A minibinder against Propionibacterium RecX

The starting design was a three-helix minibinder of 72 residues, with its second and third helices lying against a basic surface of the regulatory protein RecX from Propionibacterium. Nothing was measured experimentally; all structures and binding effects were computed predictions.

Target sequence: MSAVTGGPVPQRSDDPDRDEADADPVEIAREIALRRLEQRDYSRGELSEYLVRRRGCDQGVADELLDRLEAVGLVDDRRFALAWAQSRRRSRKLSLSAIARELQAKRVSAEIIAETLSASDQDGEAETALALARSKARAMRGLDRPIAYRRLAAALARRGYAPSVSFDAVDRALAELDD

Starting binder sequence: PTEEEKEEYRKQFAPLAKKIEEEFGDDPKFYKFAYDVALAGLEMVEEGGDPGDFDPDQILWSLQQIKKSLEQ

This is the structural model for those sequences.
């Protein structure tokens, strides 16, 4: 029973007796959210803001829908946070701390952020820091070593890398520059 | 970058520098470090470097985390 028939076109603008038949706010919000989710994964907070601020859904309706989407796994902030972290490491070479800040802005809970950071590969943090240091070291040819060191360390600091990770990455990148 | 782009980066730097002084000014060694880190970011983008090197909100957040870790 999936055929669309040429049945009656909805015939009226408003009918005071058809509230429950024509518009279930949760089901309308569900179709909107599912269409959005076809494009990519979203955090609960992102979808809530989209539904309420961009599509005019009542906050209570959005909350009820999002609870149901979570219950069936269509919204899953743990899954979202891990995928986001992996993507941002690849695209921006951000530290785990910087990624945590981004996830906080997307209203991912502190508990899930902590889990995401704990699950992250420790070699991945150092590896990303080294890649960043290497890419910037090319511009440091000919600079006095202390100046180059400070500039590279500053670059990693700006992306949220801890000092110990930064110093190791910079030492290695500068050693490679000297041959 | 054009002179207009450089001026826009400088406009963004002034509020960042003020926030760094407000938050870290009572610790002279960290204040100097933080200011130098931010200034290096401005200089990098003025020289045509990666625009991602100058994100004032990210820079401030990163400096806050570094200071917190050094207090442990």
């Amino acid at each position: 029973m999936s055929a669309v028939t040429g049945g009656p076109v909805p015939q009226r603008s408003d009918d005071p007796d058809r509230d429950e038949a024509d518009a279930d706010p949760v089901e309308i919000a569900r179709e909107i959210a599912l269409r959005r989710l076809e494009q990519r994964d979203y955090s609960r907070g992102e979808l809530s803001e989209y539904l309420v601020r961009r599509r005019g859904c009542d906050q209570g309706v959005a909350d009820e829908l999002l609870d149901r989407l979570e219950a069936v796994g269509l919204v899953d902030d743990r899954r979202f946070a891990l995928a986001w972290a992996q993507s941002r490491r690849r695209s921006r070479k951000l530290s785990l701390s910087a990624i945590a800040r981004e996830l906080q802005a997307k209203r991912v809970s502190a508990e899930i952020i902590a889990e995401t950071l704990s699950a992250s590969d420790q070699d991945g943090e150092a590896e990303t820091a080294l890649a960043l240091a290497r890419s910037k070291a090319r511009a440091m040819r000919g600079l006095d070593r202390p100046i180059a060191y400070r500039r590279l360390a500053a670059a990693l600091a700006r992306r949220g890398y801890a000092p110990s990770v930064s110093f190791d990455a910079v030492d290695r990148a500068l050693a490679e520059l000297d041959d | 970058p054009t002179e207009e782009e450089k001026e826009e980066y400088r406009k963004q730097f002034a509020p960042l520098a003020k926030k760094i002084e407000e938050e870290f000014g009572d610790d002279p060694k960290f204040y100097k470090f933080a200011y130098d880190v931010a200034l290096a970011g401005l200089e990098m983008v003025e020289e045509g470097g990666d625009p991602g090197d100058f994100d004032p909100d990210q820079i401030l957040w990163s400096l806050q985390q570094i200071k917190k870790s050094l207090e442990q």

The binder gathered around the target's Arg158. From the loop between the two helices, Asp53 formed salt bridges with target Lys136, Arg158 and Arg159, and Asp50 also paired with Arg159. On helix 2, Val37 lay against target Ala154, Ala157 and Arg158, while Glu47 paired with Arg151. On helix 3, Ile59, Trp61 and Ile66 rested on target Arg158, Arg101 and Ala157, respectively. Below, residues numbered up to 72 are the binder's, and higher numbers are the target's.

1. Asp53Arg reversed the charge of the loop residue bridging Lys136, Arg158 and Arg159, and Asp57Glu lengthened a helix 3 acid that grazed Arg101. In this variant, predicted recognition of the target was far poorer than at the start, with no reliable pose. An arginine among three basic side chains was probably repelled, though the two replacements were not separated here.

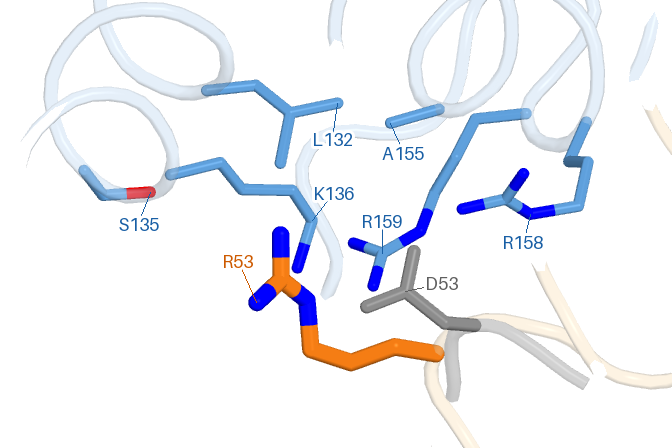
Asp53Arg overlaid on the earlier pose near target Lys136, Arg158 and Arg159, with the old side chain gray, the new one orange and target residues blue. Here and below, any dashes link polar atoms that lie close in one sampled model; a bond that most other predictions lack is treated as absent in the text.

2. Asp57Glu, beside Arg101, was next paired with Ile66Arg, at a helix 3 position resting on Ala157. The model said the pair strengthened the interface, and it became the running best. Glu57 still only grazed Arg101, but Arg66 hydrogen-bonded to the Tyr161 backbone and lay against Pro163, while binder Ser62 gained packing on Arg158. Arginine's long stem and donor tip plausibly suited this target loop, though its contribution was not isolated.

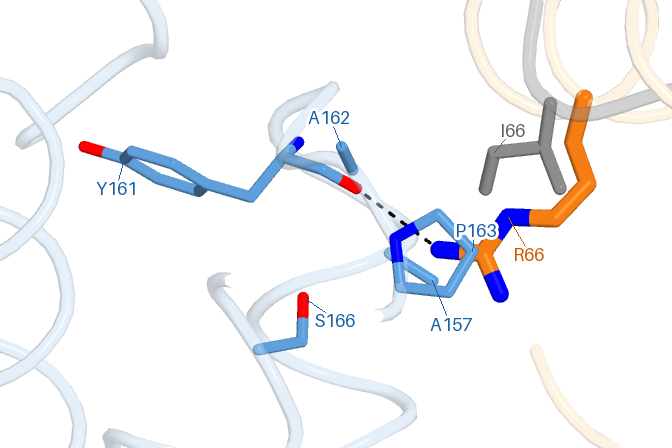
Ile66Arg with target Ala157, Tyr161 and Pro163.

3. Gln58Asp and Trp61Ile changed helix 3, where the glutamine leaned on Leu94 and the tryptophan covered Ser97, Ala98 and Arg101. Predicted binding was greatly weakened relative to the running best, and the binder could not be placed with confidence. Both new side chains were smaller, and isoleucine probably could not replace the broad face that an indole offers an arginine.

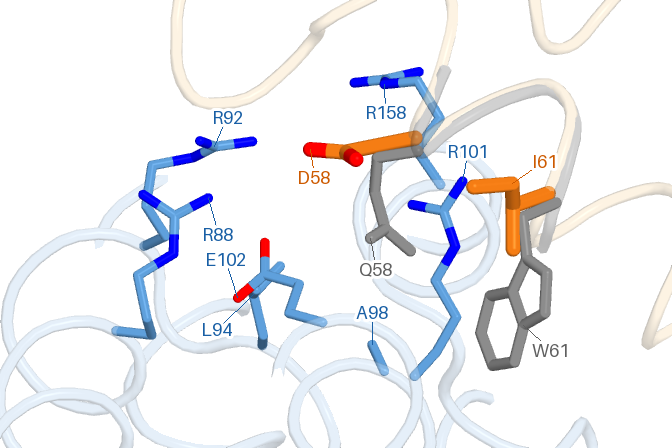
Gln58Asp and Trp61Ile overlaid on the earlier pose near target Leu94, Ala98 and Arg101.

4. Glu57Gly removed a side chain that brushed Arg101, and Gln58Met replaced the amide against Leu94. When assessed, the binder was predicted to fall far short of the running best, and no dependable pose emerged. Glycine may have loosened helix 3, although methionine could have shared the blame.

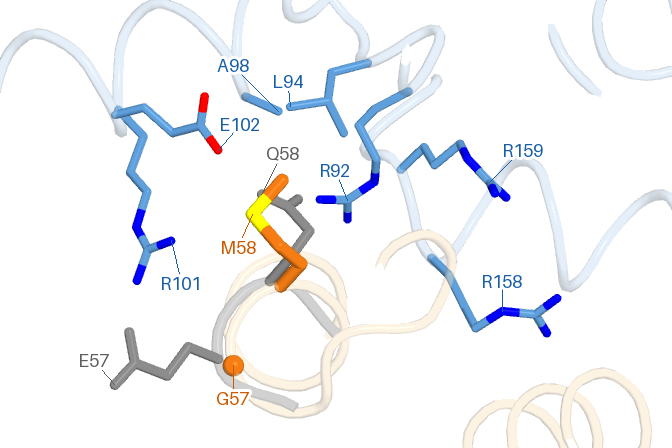
Glu57Gly and Gln58Met overlaid on the earlier pose near target Leu94 and Arg101.

5. Ala40Pro, Met44Gln and Glu47Asn in helix 2 came with Asp50Glu in the loop. Ala40 had skimmed Ala154 and Arg158, Met44 had rested on Lys136, and the two acids had paired with Arg151 and Arg159, respectively. Computed recognition of the target was much poorer, without a settled pose. A proline within the helix and the loss of an acid were both plausible causes.

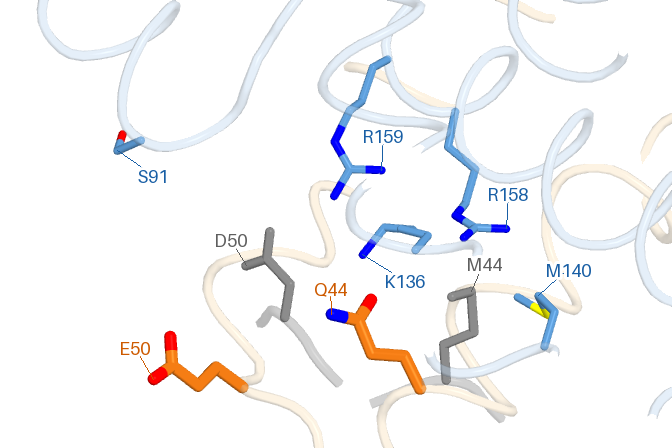
Asp50Glu and Met44Gln overlaid on the earlier pose near target Lys136, Met140 and Arg159.

6. Ala40Glu put an acid where alanine lightly met Ala154 and Arg158, and Gly52Asp put another where the loop backbone hydrogen-bonded to Arg92. The model said these weakened the interface. Yet Glu40 formed salt bridges with Arg150 and Arg151, Asp52 paired with Arg92, and binder Asp50 gained a bridge to Lys136. The contacts did not explain the loss; desolvating the acids or restricting the loop may have cost more than the new pairs returned.

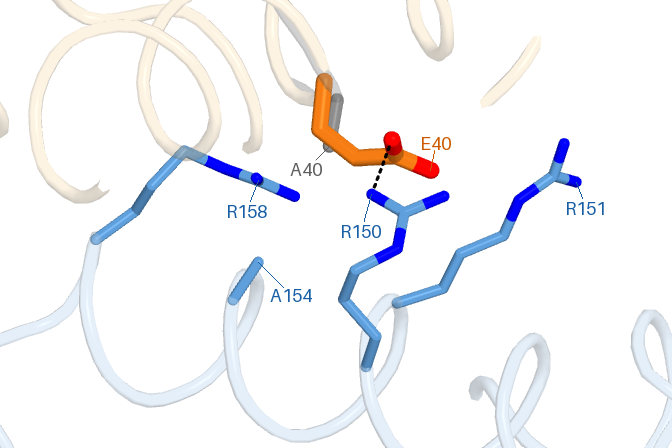
Ala40Glu with target Arg150, Arg151 and Ala154.

7. Glu21Lys changed a helix 1 residue with no lasting target contact. Alongside it, Ser62Ala removed the hydroxyl from a helix 3 residue that lay against Arg158 and hydrogen-bonded to the backbones of Arg158 and Gly160. Predicted binding improved, and both replacements were carried forward. Lys21 stayed out of the interface, Ala62 kept the packing, and binder Gln58 gained hydrogen bonds to Arg101 and the Arg158 backbone, while Gly52 and Asp55 lost their bonds to Arg92. Alanine may have steadied the helix while still fitting closely, but an effect of Lys21 could not be excluded.

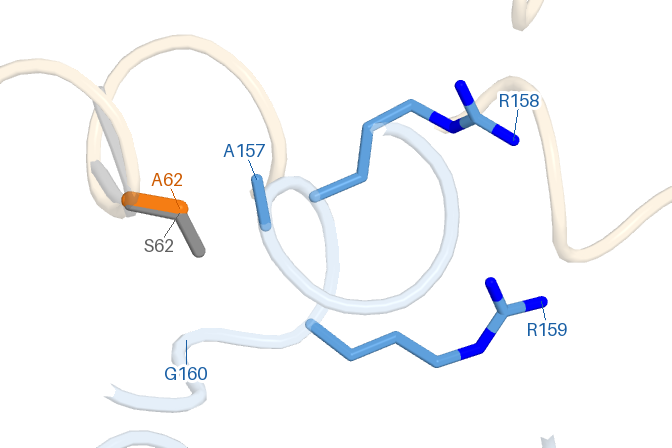
Ser62Ala with target Ala157, Arg158 and Gly160.

8. Glu57Pro and Ala62Gly altered helix 3 at its glancing contact with Arg101 and its seat on Arg158. In this variant, predicted recognition was far poorer. Pro57 still grazed Arg101, but Gly62 merely brushed Ala157, and binder Gln58 lost its hydrogen bond to Arg101. The alanine methyl probably supplied useful packing, and either new residue could have destabilized the helix.

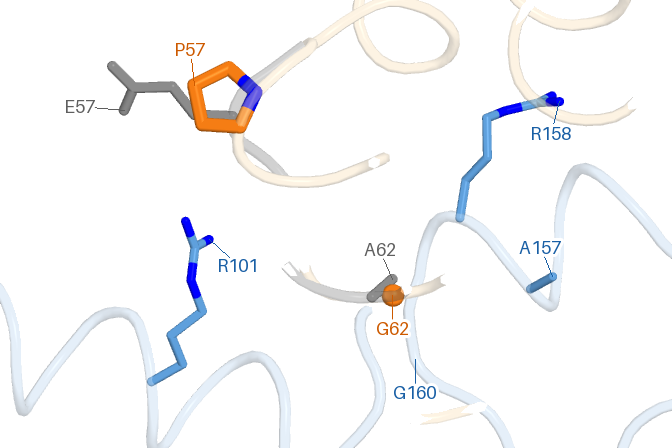
Ala62Gly and Glu57Pro with target Arg101, Ala157 and Arg158.

9. Glu46Met in helix 2 and Ser69Glu in helix 3 replaced residues that made no persistent target contact. The model said the interface remained intact, at about the same strength, and neither was kept. Met46 stayed uninvolved and Glu69 just reached Pro163, so both seemed too peripheral to matter much.

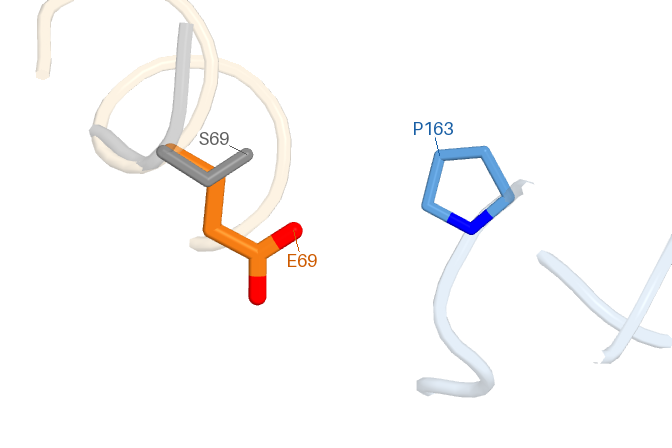
Ser69Glu with target Pro163.

10. Val37Leu enlarged a helix 2 residue seated on Ala154 and Arg158, with a backbone hydrogen bond to the latter. Arg66Ile restored the original residue where arginine held Tyr161 and Pro163. Computed binding was sharply weakened relative to the running best, leaving no trustworthy pose. Since the starting design had docked with Ile66, leucine may have crowded the close approach to the target helix, compounding the loss of the arginine.

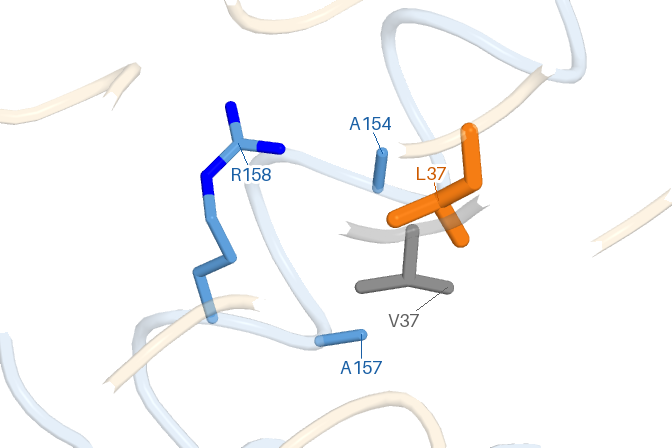
Val37Leu with target Ala154, Ala157 and Arg158.

11. Glu43Trp replaced a helix 2 acid paired with Arg151, and Trp61Asn replaced the ring over Ser97, Ala98 and Arg101. On assessment, the binder was predicted to underperform the running best by a wide margin, and its placement was uncertain. It had presumably given up both a salt bridge and a broad packing surface, which a tryptophan elsewhere could not make good.

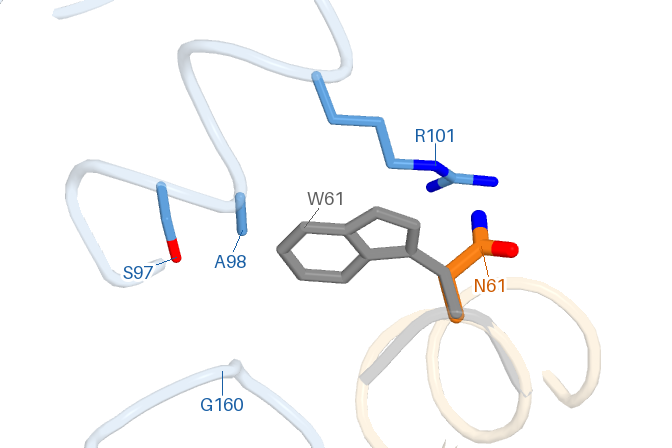
Trp61Asn overlaid on the earlier pose near target Ser97, Ala98 and Arg101.

12. Gly52Tyr added a ring where the loop skimmed Arg92 and Arg159, and Arg66Ile again removed the partner of Tyr161 and Pro163. Modelled recognition of the target was much poorer. Tyr52 found no stable partner, and Ile66 only brushed Ala157 and Pro163. The missing hydrogen bond to Tyr161 was a likely cost, though the loop may also have needed glycine's freedom.

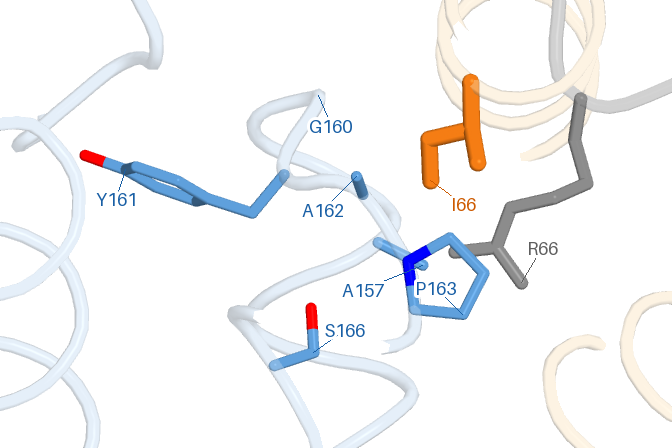
Arg66Ile with target Ala157, Tyr161 and Pro163.

13. Gln58Lys replaced the amide bonded to Arg101 and the Arg158 backbone, and Trp61Lys replaced the indole on Ser97, Ala98 and Arg101. The model said these severely weakened the interface, and it offered no convincing pose. Two positive charges near Arg101 probably added repulsion to the loss of aromatic packing.

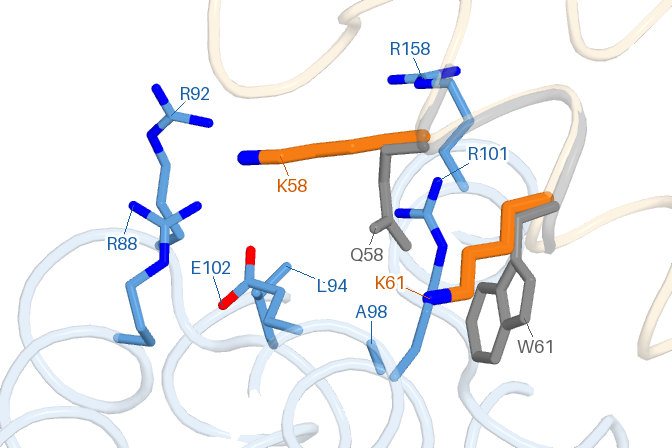
Gln58Lys and Trp61Lys overlaid on the earlier pose near target Ala98, Arg101 and Arg158.

14. Ala14Pro, Leu39Lys, Ala40Thr and Ser69Glu spanned all three helices. Of the old residues, only Ala40 had met the target with any regularity, touching Ala154 and Arg158 lightly. Predicted binding improved relative to the running best, and all four were carried forward. Thr40 hydrogen-bonded to Arg158, Glu69 grazed Ala162 and Pro163, and the binder's Gly52 backbone gained a hydrogen bond to Arg159. Pro14 and Lys39 made no lasting contact. A compact hydroxyl beside Arg158 was the most direct explanation, but no variant tested it alone.

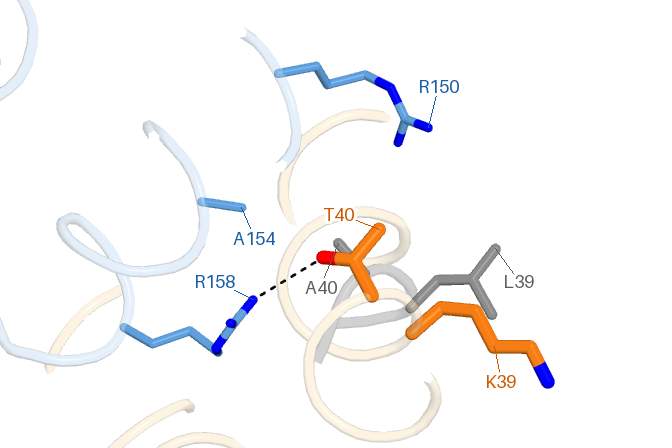
Ala40Thr and Leu39Lys with target Arg150, Ala154 and Arg158.

15. Gln58Leu removed an amide then bonded to the Arg158 backbone, and Glu69Asn removed the acid skimming Ala162 and Pro163. This binder was predicted to perform like the running best, which stayed in place. Leu58 lightly touched Leu94, Ala98, Arg101 and Arg158, Asn69 had no steady partner, and binder Asp53 gained packing on Arg158. Diffuse packing may have offset the lost hydrogen bond.

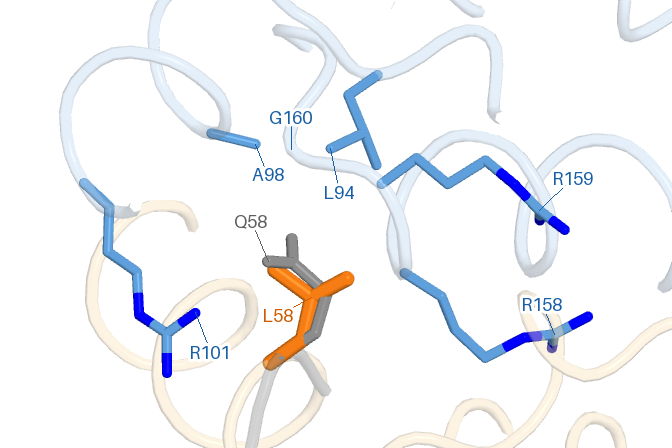
Gln58Leu with target Leu94, Ala98, Arg101 and Arg158.

16. Pro51Gln changed a loop residue that brushed Arg92, and Asp53Glu lengthened the acid held among Lys136, Arg158 and Arg159. In this variant, predicted recognition was far poorer, and no pose was secure. With charge conserved, geometry was the likely problem: the extra methylene may have misplaced the carboxylate, or losing proline may have slackened the loop.

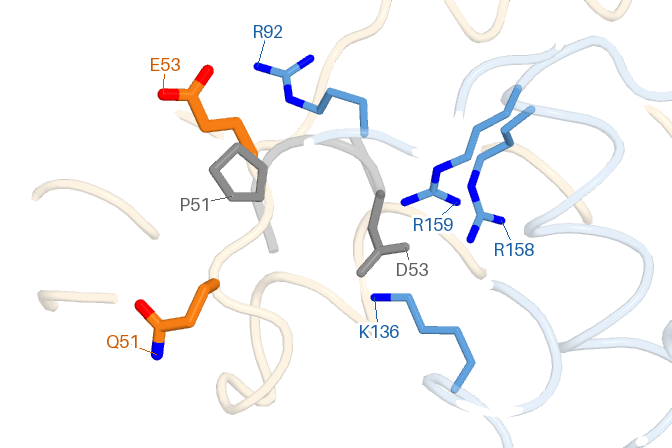
Asp53Glu and Pro51Gln overlaid on the earlier pose near target Arg92, Lys136, Arg158 and Arg159.

17. Asp53Glu, in the same basic cluster, came with Glu57Val, Ile59Tyr and Glu69Ser. The Glu57 backbone had bonded to Arg101, Ile59 had lain against Arg158, and Glu69 had grazed Ala162 and Pro163. The model said the set greatly weakened the interface, and it could not place the binder reliably. This strengthened the suspicion against glutamate at 53, though a bulky tyrosine beside Arg158 or valine's low helix propensity could also have contributed.

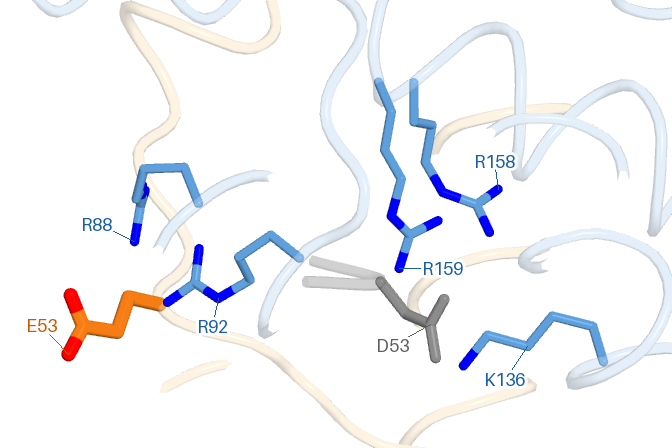
Asp53Glu overlaid on the earlier pose near target Lys136, Arg158 and Arg159.

The best design overall was variant 14, carrying Ala14Pro, Glu21Lys, Leu39Lys, Ala40Thr, Asp57Glu, Ser62Ala, Ile66Arg and Ser69Glu. It was predicted to bind far better than the start, with a confidently modelled interface.

Final binder sequence: PTEEEKEEYRKQFPPLAKKIKEEFGDDPKFYKFAYDVAKTGLEMVEEGGDPGDFDPEQILWALQQRKKELEQ

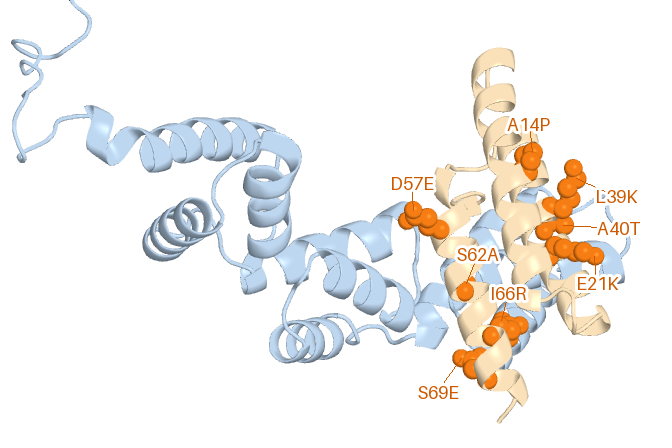
The final complex, with the target pale blue, the binder pale orange and side chains that differ from the start as orange spheres.

The predictions favored a binder that enclosed the target's Arg158 with modestly sized side chains: Val37, Ile59 and Ala62 for packing, Thr40 for a hydrogen bond, and Asp53 for a short carboxylate that also reached Lys136 and Arg159. Around this center, binder acids met target bases, Asp36 with Arg150, Glu43 and Glu47 with Arg151, and Asp50 with Lys136 and Arg159, while Met44 rested on Lys136. On helix 3, the favored designs kept a broad aromatic at 61 over Ala98 and Arg101, and a long hydrogen-bond donor at 66 for the Tyr161 backbone. Position 58 accepted glutamine or leucine, and 46 and 69 appeared permissive.

Because replacements always came in groups, these preferences remained inferences. The predictions argued against lengthening or reversing the acid at 53, removing Trp61 or Arg66, enlarging Val37 or Gly52, and putting proline or glycine into the two contacting helices. Even on this basic surface, extra salt bridges did not guarantee better predicted binding.